We start with a minibinder of 67 residues, which lays its second helix against a largely helical face of its target, an HPF/RaiA family ribosome-associated protein from unclassified Desulfobulbaceae. Every structure and outcome here is a computed prediction, and none is a laboratory measurement.

Here is the target: MSTDIKWGSSSFNGRSKHIISQQMQIFLLRYRAFIMRVRVRFSDVNGPKGGLDKRCMVIAKLRSTGGEITIQSKGIDYLEVFQSSFERLIRSLQRETTKQRQKPIRINRRGQS

And here is the starting binder: QPYRFTISVKKTRRELRENGFSERALSRFLSFLLATGLFEVMRSPDGKNIYLIFRAEALEEAEEEAQ

Backbone model:
């Protein structure tokens, strides 16, 4: 699995880049066998509101299907949009690889508590 | 033998705070780590520190199940 982050023209410092890169590697640990490549693109959309819109795009190329998953999130904080994008990516990966598709059994033991 | 990695909750909180990131970002990250099933929670003997210890064996098991 390969990873690539394009920070854009944003004002990331070295420590914030390290924090995000470290979290990305941890988010992907469980799915690294299913992913060929992940690309992350950050951008800062400066409008009349003083650049309140941070954007994160994540593009994951899957090993098993050859397909791609594309996630975009907007928010006011780069780490927040990054985390939101990866949480959504992980849910999409779960659908592609999921044990639910493997055995959505007719007996309803899943809901017992 | 397996790759080991330890995350200190206190150090992570400090690093995030020093870089302008919120407690919400910390909470989301920690919740995700626990949800993976790849980390074991460990408390220091004095109870003041919490660590998440990565278990390479758990990752290998998860990858085998996904095959």
């Amino acid at each position: 699995m390969s990873t690539d982050i394009k920070w854009g023209s944003s004002s990331f410092n070295g420590r914030s880049k390290h924090i995000i890169s470290q979290q990305m590697q941890i988010f992907l640990l469980r799915y690294r066998a299913f992913i060929m490549r992940v690309r992350v693109r950050f951008s800062d959309v400066n409008g009349p509101k003083g650049g309140l819109d941070k954007r994160c795009m994540v593009i994951a190329k899957l090993r098993s299907t050859g397909g791609e998953i594309t996630i975009q999130s907007k928010g006011i904080d780069y780490l927040e949009v990054f985390q939101s994008s990866f949480e959504r990516l992980i849910r999409s990966l779960q659908r592609e690889t999921t044990k639910q598709r493997q055995k959505p059994i007719r007996i309803n033991r899943r809901g017992q508590s | 033998q397996p790759y080991r990695f330890t995350i200190s909750v206190k150090k992570t909180r400090r690093e995030l705070r020093e870089n302008g990131f919120s407690e919400r970002a910390l909470s989301r990250f920690l919740s995700f780590l626990l949800a993976t099933g790849l980390f074991e929670v460990m408390r220091s003997p004095d109870g003041k520190n919490i660590y998440l210890i990565f278990r390479a064996e758990a990752l290998e098991e998860a990858e085998e199940e996904a095959q």

At the centre, the binder's F29, F32, L33 and F39 cover a hydrophobic patch around the target's I26 and F27. Beside them, binder R28 makes a hydrogen bond to target S84 and a salt bridge with E87. On one flank, the binder's first helix and F21 gather around target I19. On the other, binder L38 and F54 meet target L29, while the third helix reaches the target's R30, R32 and F34. We compare each mutant with the best design so far, the incumbent.

We begin with E to K at position 65, in the binder's third helix; predicted affinity is about matched to the incumbent. The glutamate has no steady partner, and the lysine only grazes target R101, while binder A62 loses contact with target R30. We keep the starting design.

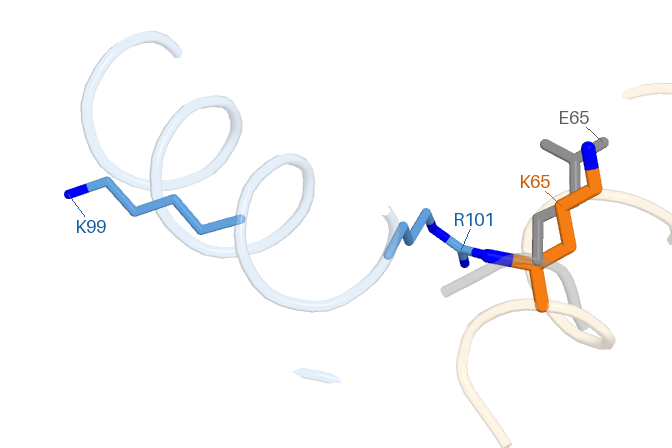
E to K at position 65, with the old side chain in gray, the new one in orange, and target K99 and R101 in blue. These views use one predicted model apiece and draw its polar contacts as dashes; only those that persist from model to model count as bonds in the text.

The predicted outcome of R to P at position 28 with F to N at position 29 is a loss of binding. The original residues hold target S84, E87, Q23 and I26, but the mutant cannot be placed reliably, so we have no new contacts to read. Proline may disrupt the second helix, and asparagine offers less hydrophobic surface; either could be responsible.

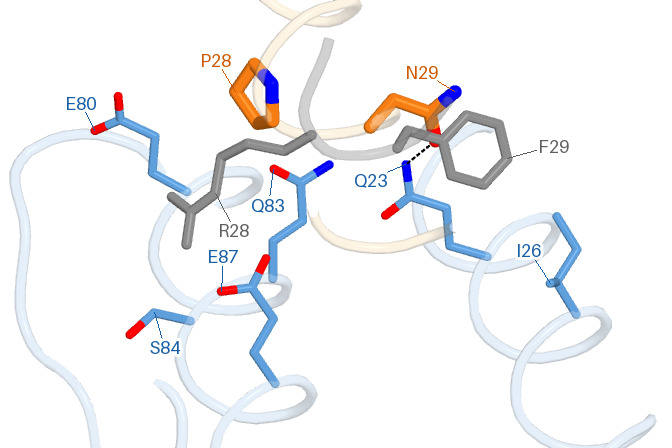
R to P at position 28 and F to N at position 29, with target Q23, I26, E80, Q83, S84 and E87.

The mutant with L to F at position 59 roughly keeps its predicted affinity. From the third helix, leucine only brushes target L29, R30 and R32, whereas the larger ring rests against L29 and R32. The closer contact brings no clear benefit, so leucine stays.

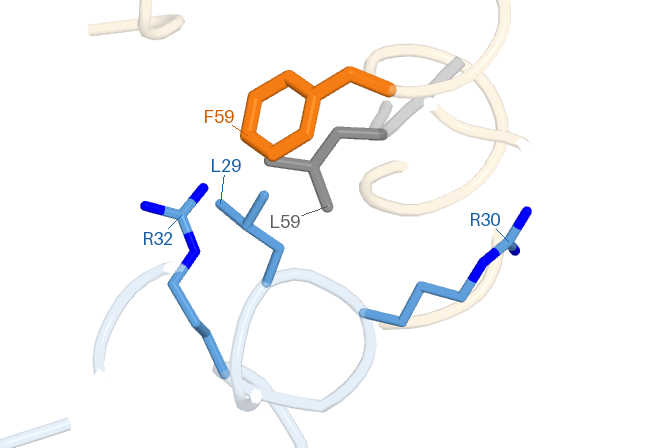
L to F at position 59, beside target L29, R30 and R32.

Next is F to Y at position 29, in the second helix; computed affinity is about level with the incumbent. Tyrosine keeps target Q23 but leaves I26. Elsewhere, contacts form with target R30 and F34, while others disappear, including the hydrogen bond to target S84 and the salt bridge to R32. These changes may offset each other, and we retain phenylalanine.

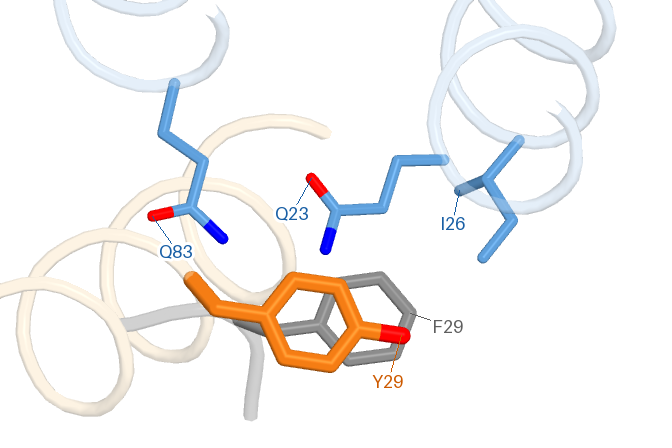
F to Y at position 29, with target Q23, I26 and Q83.

The outcome of T to P at position 6 is a large predicted gain in binding. Neither residue at this loop position makes steady contact with the target, but nearby binder Y3 now settles against target I26 and L29. Proline restricts the backbone, so a plausible reading is that it holds the loop in a shape that presents Y3 to the hydrophobic patch. This mutant becomes the incumbent.

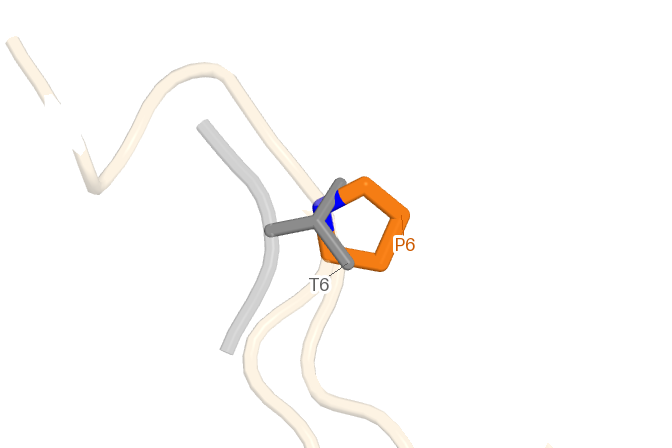
T to P at position 6, with no target residue close enough to be drawn.

The mutant with F to L at position 32 and A to I at position 66 gains predicted affinity. In the second helix, phenylalanine touches target F27, F86, E87 and I90; the smaller leucine touches F27, Q83 and E87. In the third helix, isoleucine meets target F34, as alanine does. This comparison alone cannot divide the credit, and both mutations go forward.

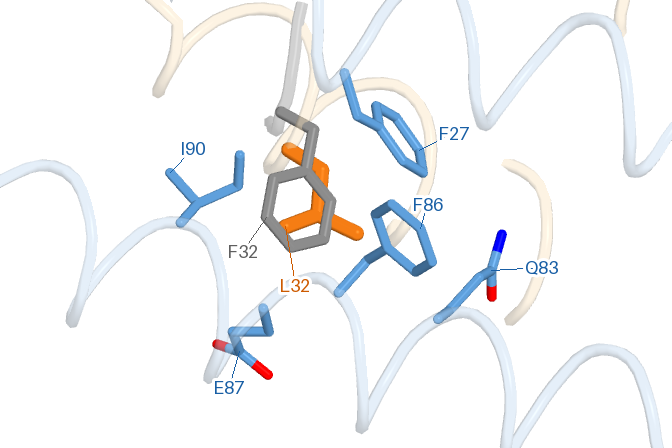
F to L at position 32, among target F27, Q83, F86, E87 and I90.

Now take L to Y at position 33 with F to I at position 54; modelled affinity is greatly decreased relative to the incumbent. Tyrosine spreads from target I26 onto Q23 and F27, while isoleucine, in the second strand, gives up target L29. The pose shifts, and binder F29 loses target I26 and F27. Crowding at the centre, lost support from the strand, or both could explain this, and neither mutation is kept.

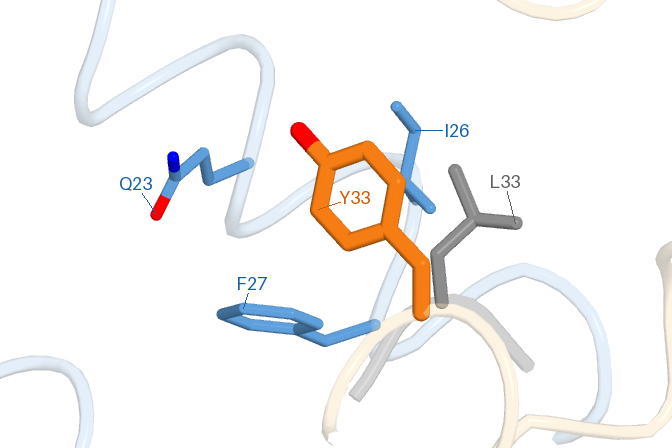
L to Y at position 33, with target Q23, I26 and F27.

For V to R at position 9, the predicted outcome is a large loss of binding. Neither side chain has a steady target contact. Elsewhere, binder L33 gains target F27, but binder R28 loses its hydrogen bond to target S84, and binder F29 leaves target I26. A long, charged residue in the first helix may disturb the binder's own packing, though the contacts do not establish that.

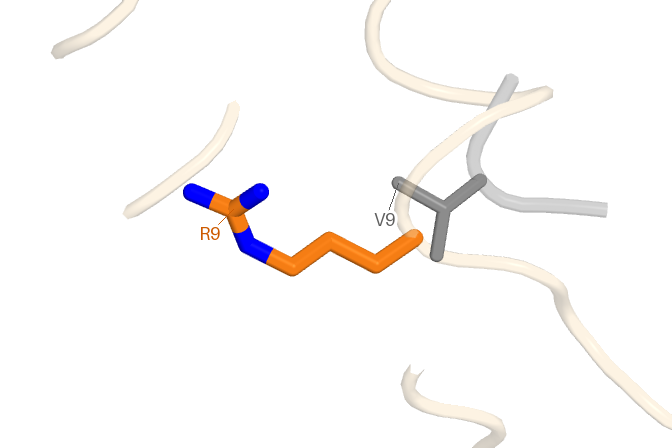
V to R at position 9, with no target residue near enough to show.

The mutant with L to Q at position 32 loses much of its predicted affinity. Glutamine still touches target F27 and Q83, and even adds hydrogen bonds to E87 and the Q83 backbone. However, contacts elsewhere with target I19, I26 and R101 fall away. Burying an amide means stripping away its water, and the new bonds may not repay that cost.

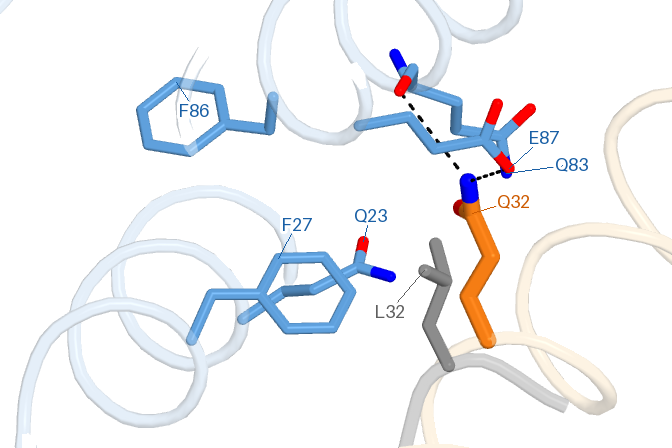
L to Q at position 32, with target Q23, F27, Q83, F86 and E87.

Consider A to L at position 25 with L to M at position 32; expected affinity about matches the incumbent. Leucine keeps alanine's contact with target L79 and its backbone hydrogen bond to Q83, and also leans on E80 and Q83. Methionine adds target F86 to the existing partners of position 32. The second helix touches more without a clear advantage, so the incumbent stands.

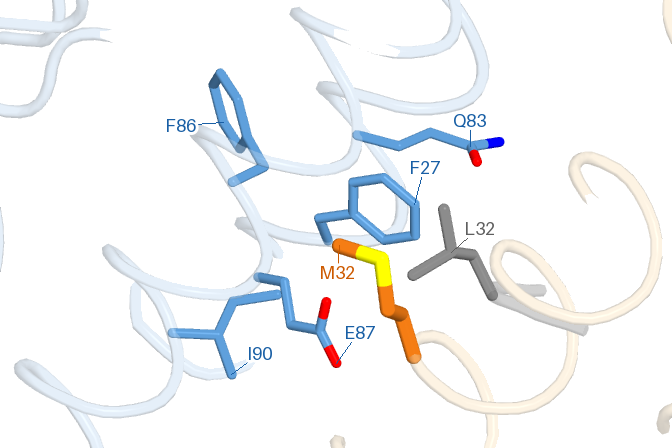
L to M at position 32, with target F27, Q83, F86, E87 and I90.

The outcome of A to W at position 62 is a large loss of predicted binding. Alanine sits against target R30, whereas tryptophan meets L29 instead. Binder F29 also loses target I26, and binder E65 loses target R101. The bulky ring probably prevents the third helix from seating as before.

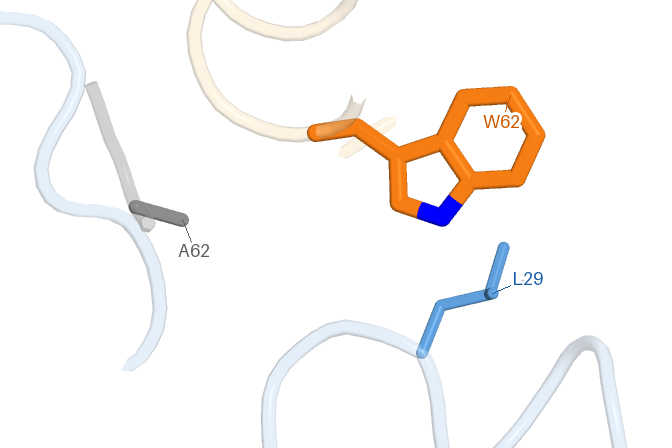
A to W at position 62 near target L29, with the old binder laid onto the new pose.

The mutant with L to M at position 38 loses predicted affinity. Both residues reach from their loop to target L29 and R30. Although contacts appear elsewhere with target Q22 and F27, the binder's L59, A62 and E63 lose contacts with target L29, R30 and R32, respectively. Branched leucine may support the placement of the third helix better than flexible methionine.

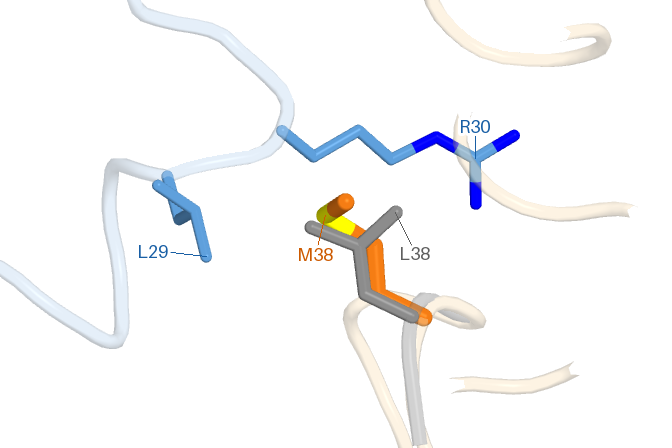
L to M at position 38, beside target L29 and R30.

Then comes L to F at position 32; predicted affinity is decreased relative to the incumbent. The restored ring keeps target F27 but trades Q83 and E87 for I90, and binder E65 loses target R101. Because binder I66 remains, this reversal isolates position 32 and shows that leucine itself is favored, perhaps because it fits better between target F27 and Q83.

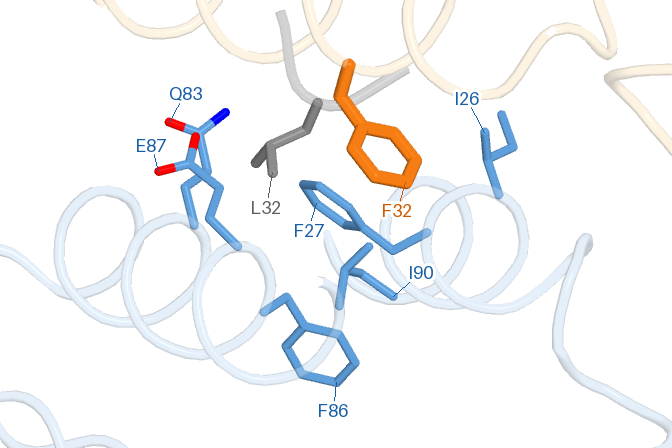
L to F at position 32, with target I26, F27, Q83, F86, E87 and I90.

The computed outcome of F to Y at position 39 is a gain in binding. Both rings lie against target I26 from the first strand, and the added hydroxyl shows no hydrogen bond to the target. The new contact is elsewhere, between binder I66 and target Y31, so the local contacts leave the gain unexplained. This mutant becomes the incumbent.

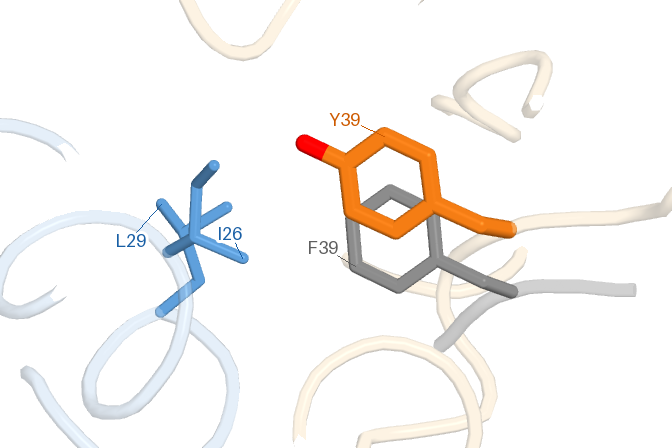
F to Y at position 39, with target I26 and L29.

The mutant with T to Y at position 36 loses predicted affinity sharply. The backbone hydrogen bond to target R30 survives, the ring reaches I90, and contacts form elsewhere with target E80 and F27. Yet binder R28 loses its hydrogen bond to target S84. The larger side chain may nudge the second helix out of its preferred seat, and threonine stays.

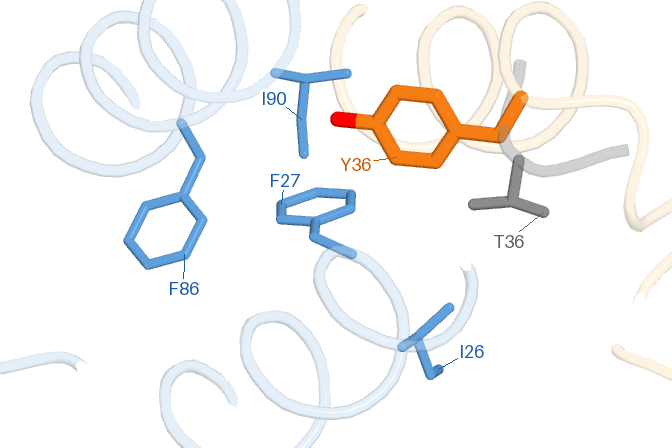
T to Y at position 36, with target I26, F27, F86 and I90.

We turn to F to W at position 21; modelled affinity is about matched to the incumbent. In this loop, tryptophan keeps target I19 and L79, adds S16 and forms a hydrogen bond to D77. Binder L16 loses target I19, which may cancel any benefit, and the incumbent is unchanged.

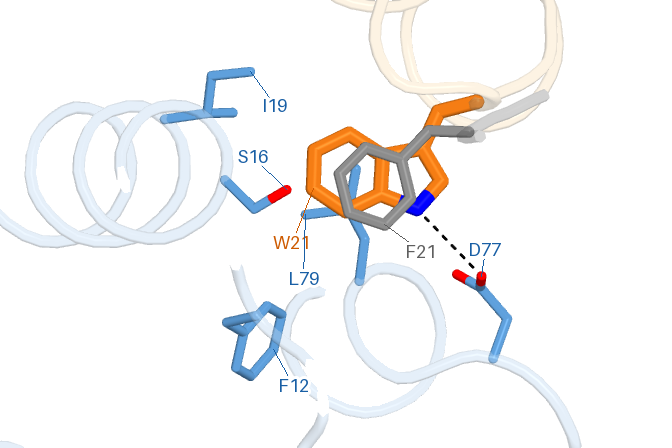
F to W at position 21, with target F12, S16, I19, D77 and L79.

The outcome of F to R at position 21 is no real change in predicted binding. Arginine gives up target I19, keeps L79 and forms a salt bridge with D77, while binder N19 gains a hydrogen bond to target S16. Polar contacts seem able to replace some hydrophobic contact here, but without an advantage we keep phenylalanine.

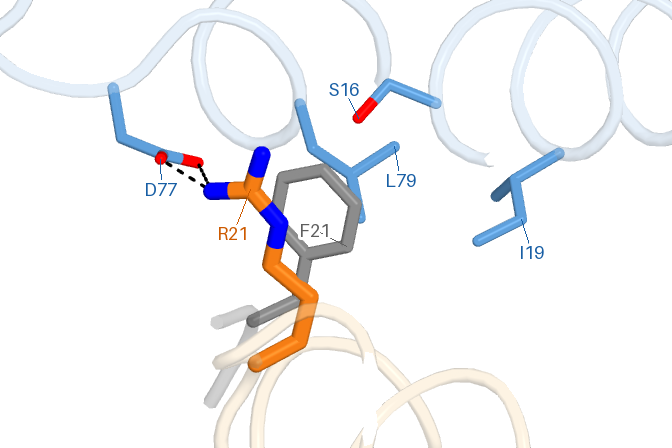
F to R at position 21, with target S16, I19, D77 and L79.

The best design overall carries T to P at position 6, F to L at position 32, F to Y at position 39 and A to I at position 66. Its interface is modelled with confidence, and it is predicted to bind far better than the starting design.

Here is its sequence: QPYRFPISVKKTRRELRENGFSERALSRFLSLLLATGLYEVMRSPDGKNIYLIFRAEALEEAEEEIQ

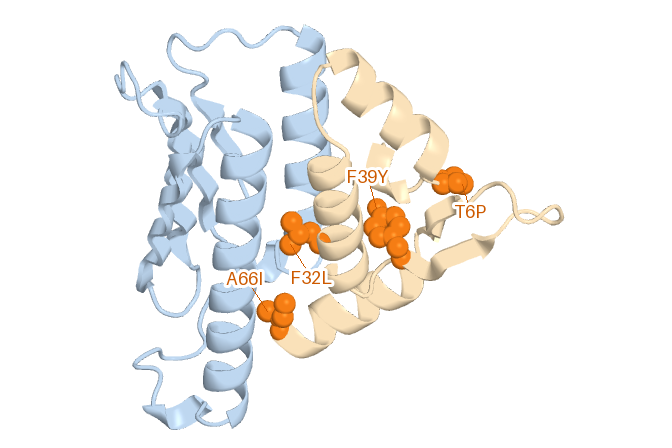
The whole final complex, with the target in pale blue, the binder in pale orange and the side chains that differ from the start as orange spheres.

So what does this target want from a binder? The predictions favor closely fitted hydrophobic cover for its I26, F27 and L29, supplied by the binder's F29, L32, L33, L38, Y39 and F54. At binder position 32, leucine does better than phenylalanine and far better than glutamine. Tyrosine is preferred at 39 and tolerated at 29. Proline is strongly favored at 6, probably because it positions binder Y3.

Around that centre, the favored design pairs binder R28 with target S84 and E87, and binder E63 and E65 with the target's arginines, although the charge at 65 can be reversed in the starting design with little effect. Binder I66 meets target Y31 and F34, but its separate contribution is unknown. Binder position 21 accepts either an aromatic ring or arginine.

The predictions argue against large rings at binder positions 36 and 62, arginine at 9 and methionine at 38, as well as the paired mutations at 28 and 29 and at 33 and 54. Extra contacts alone are a poor guide here, and the predictions favor side chains that appear to fit without unseating their neighbours.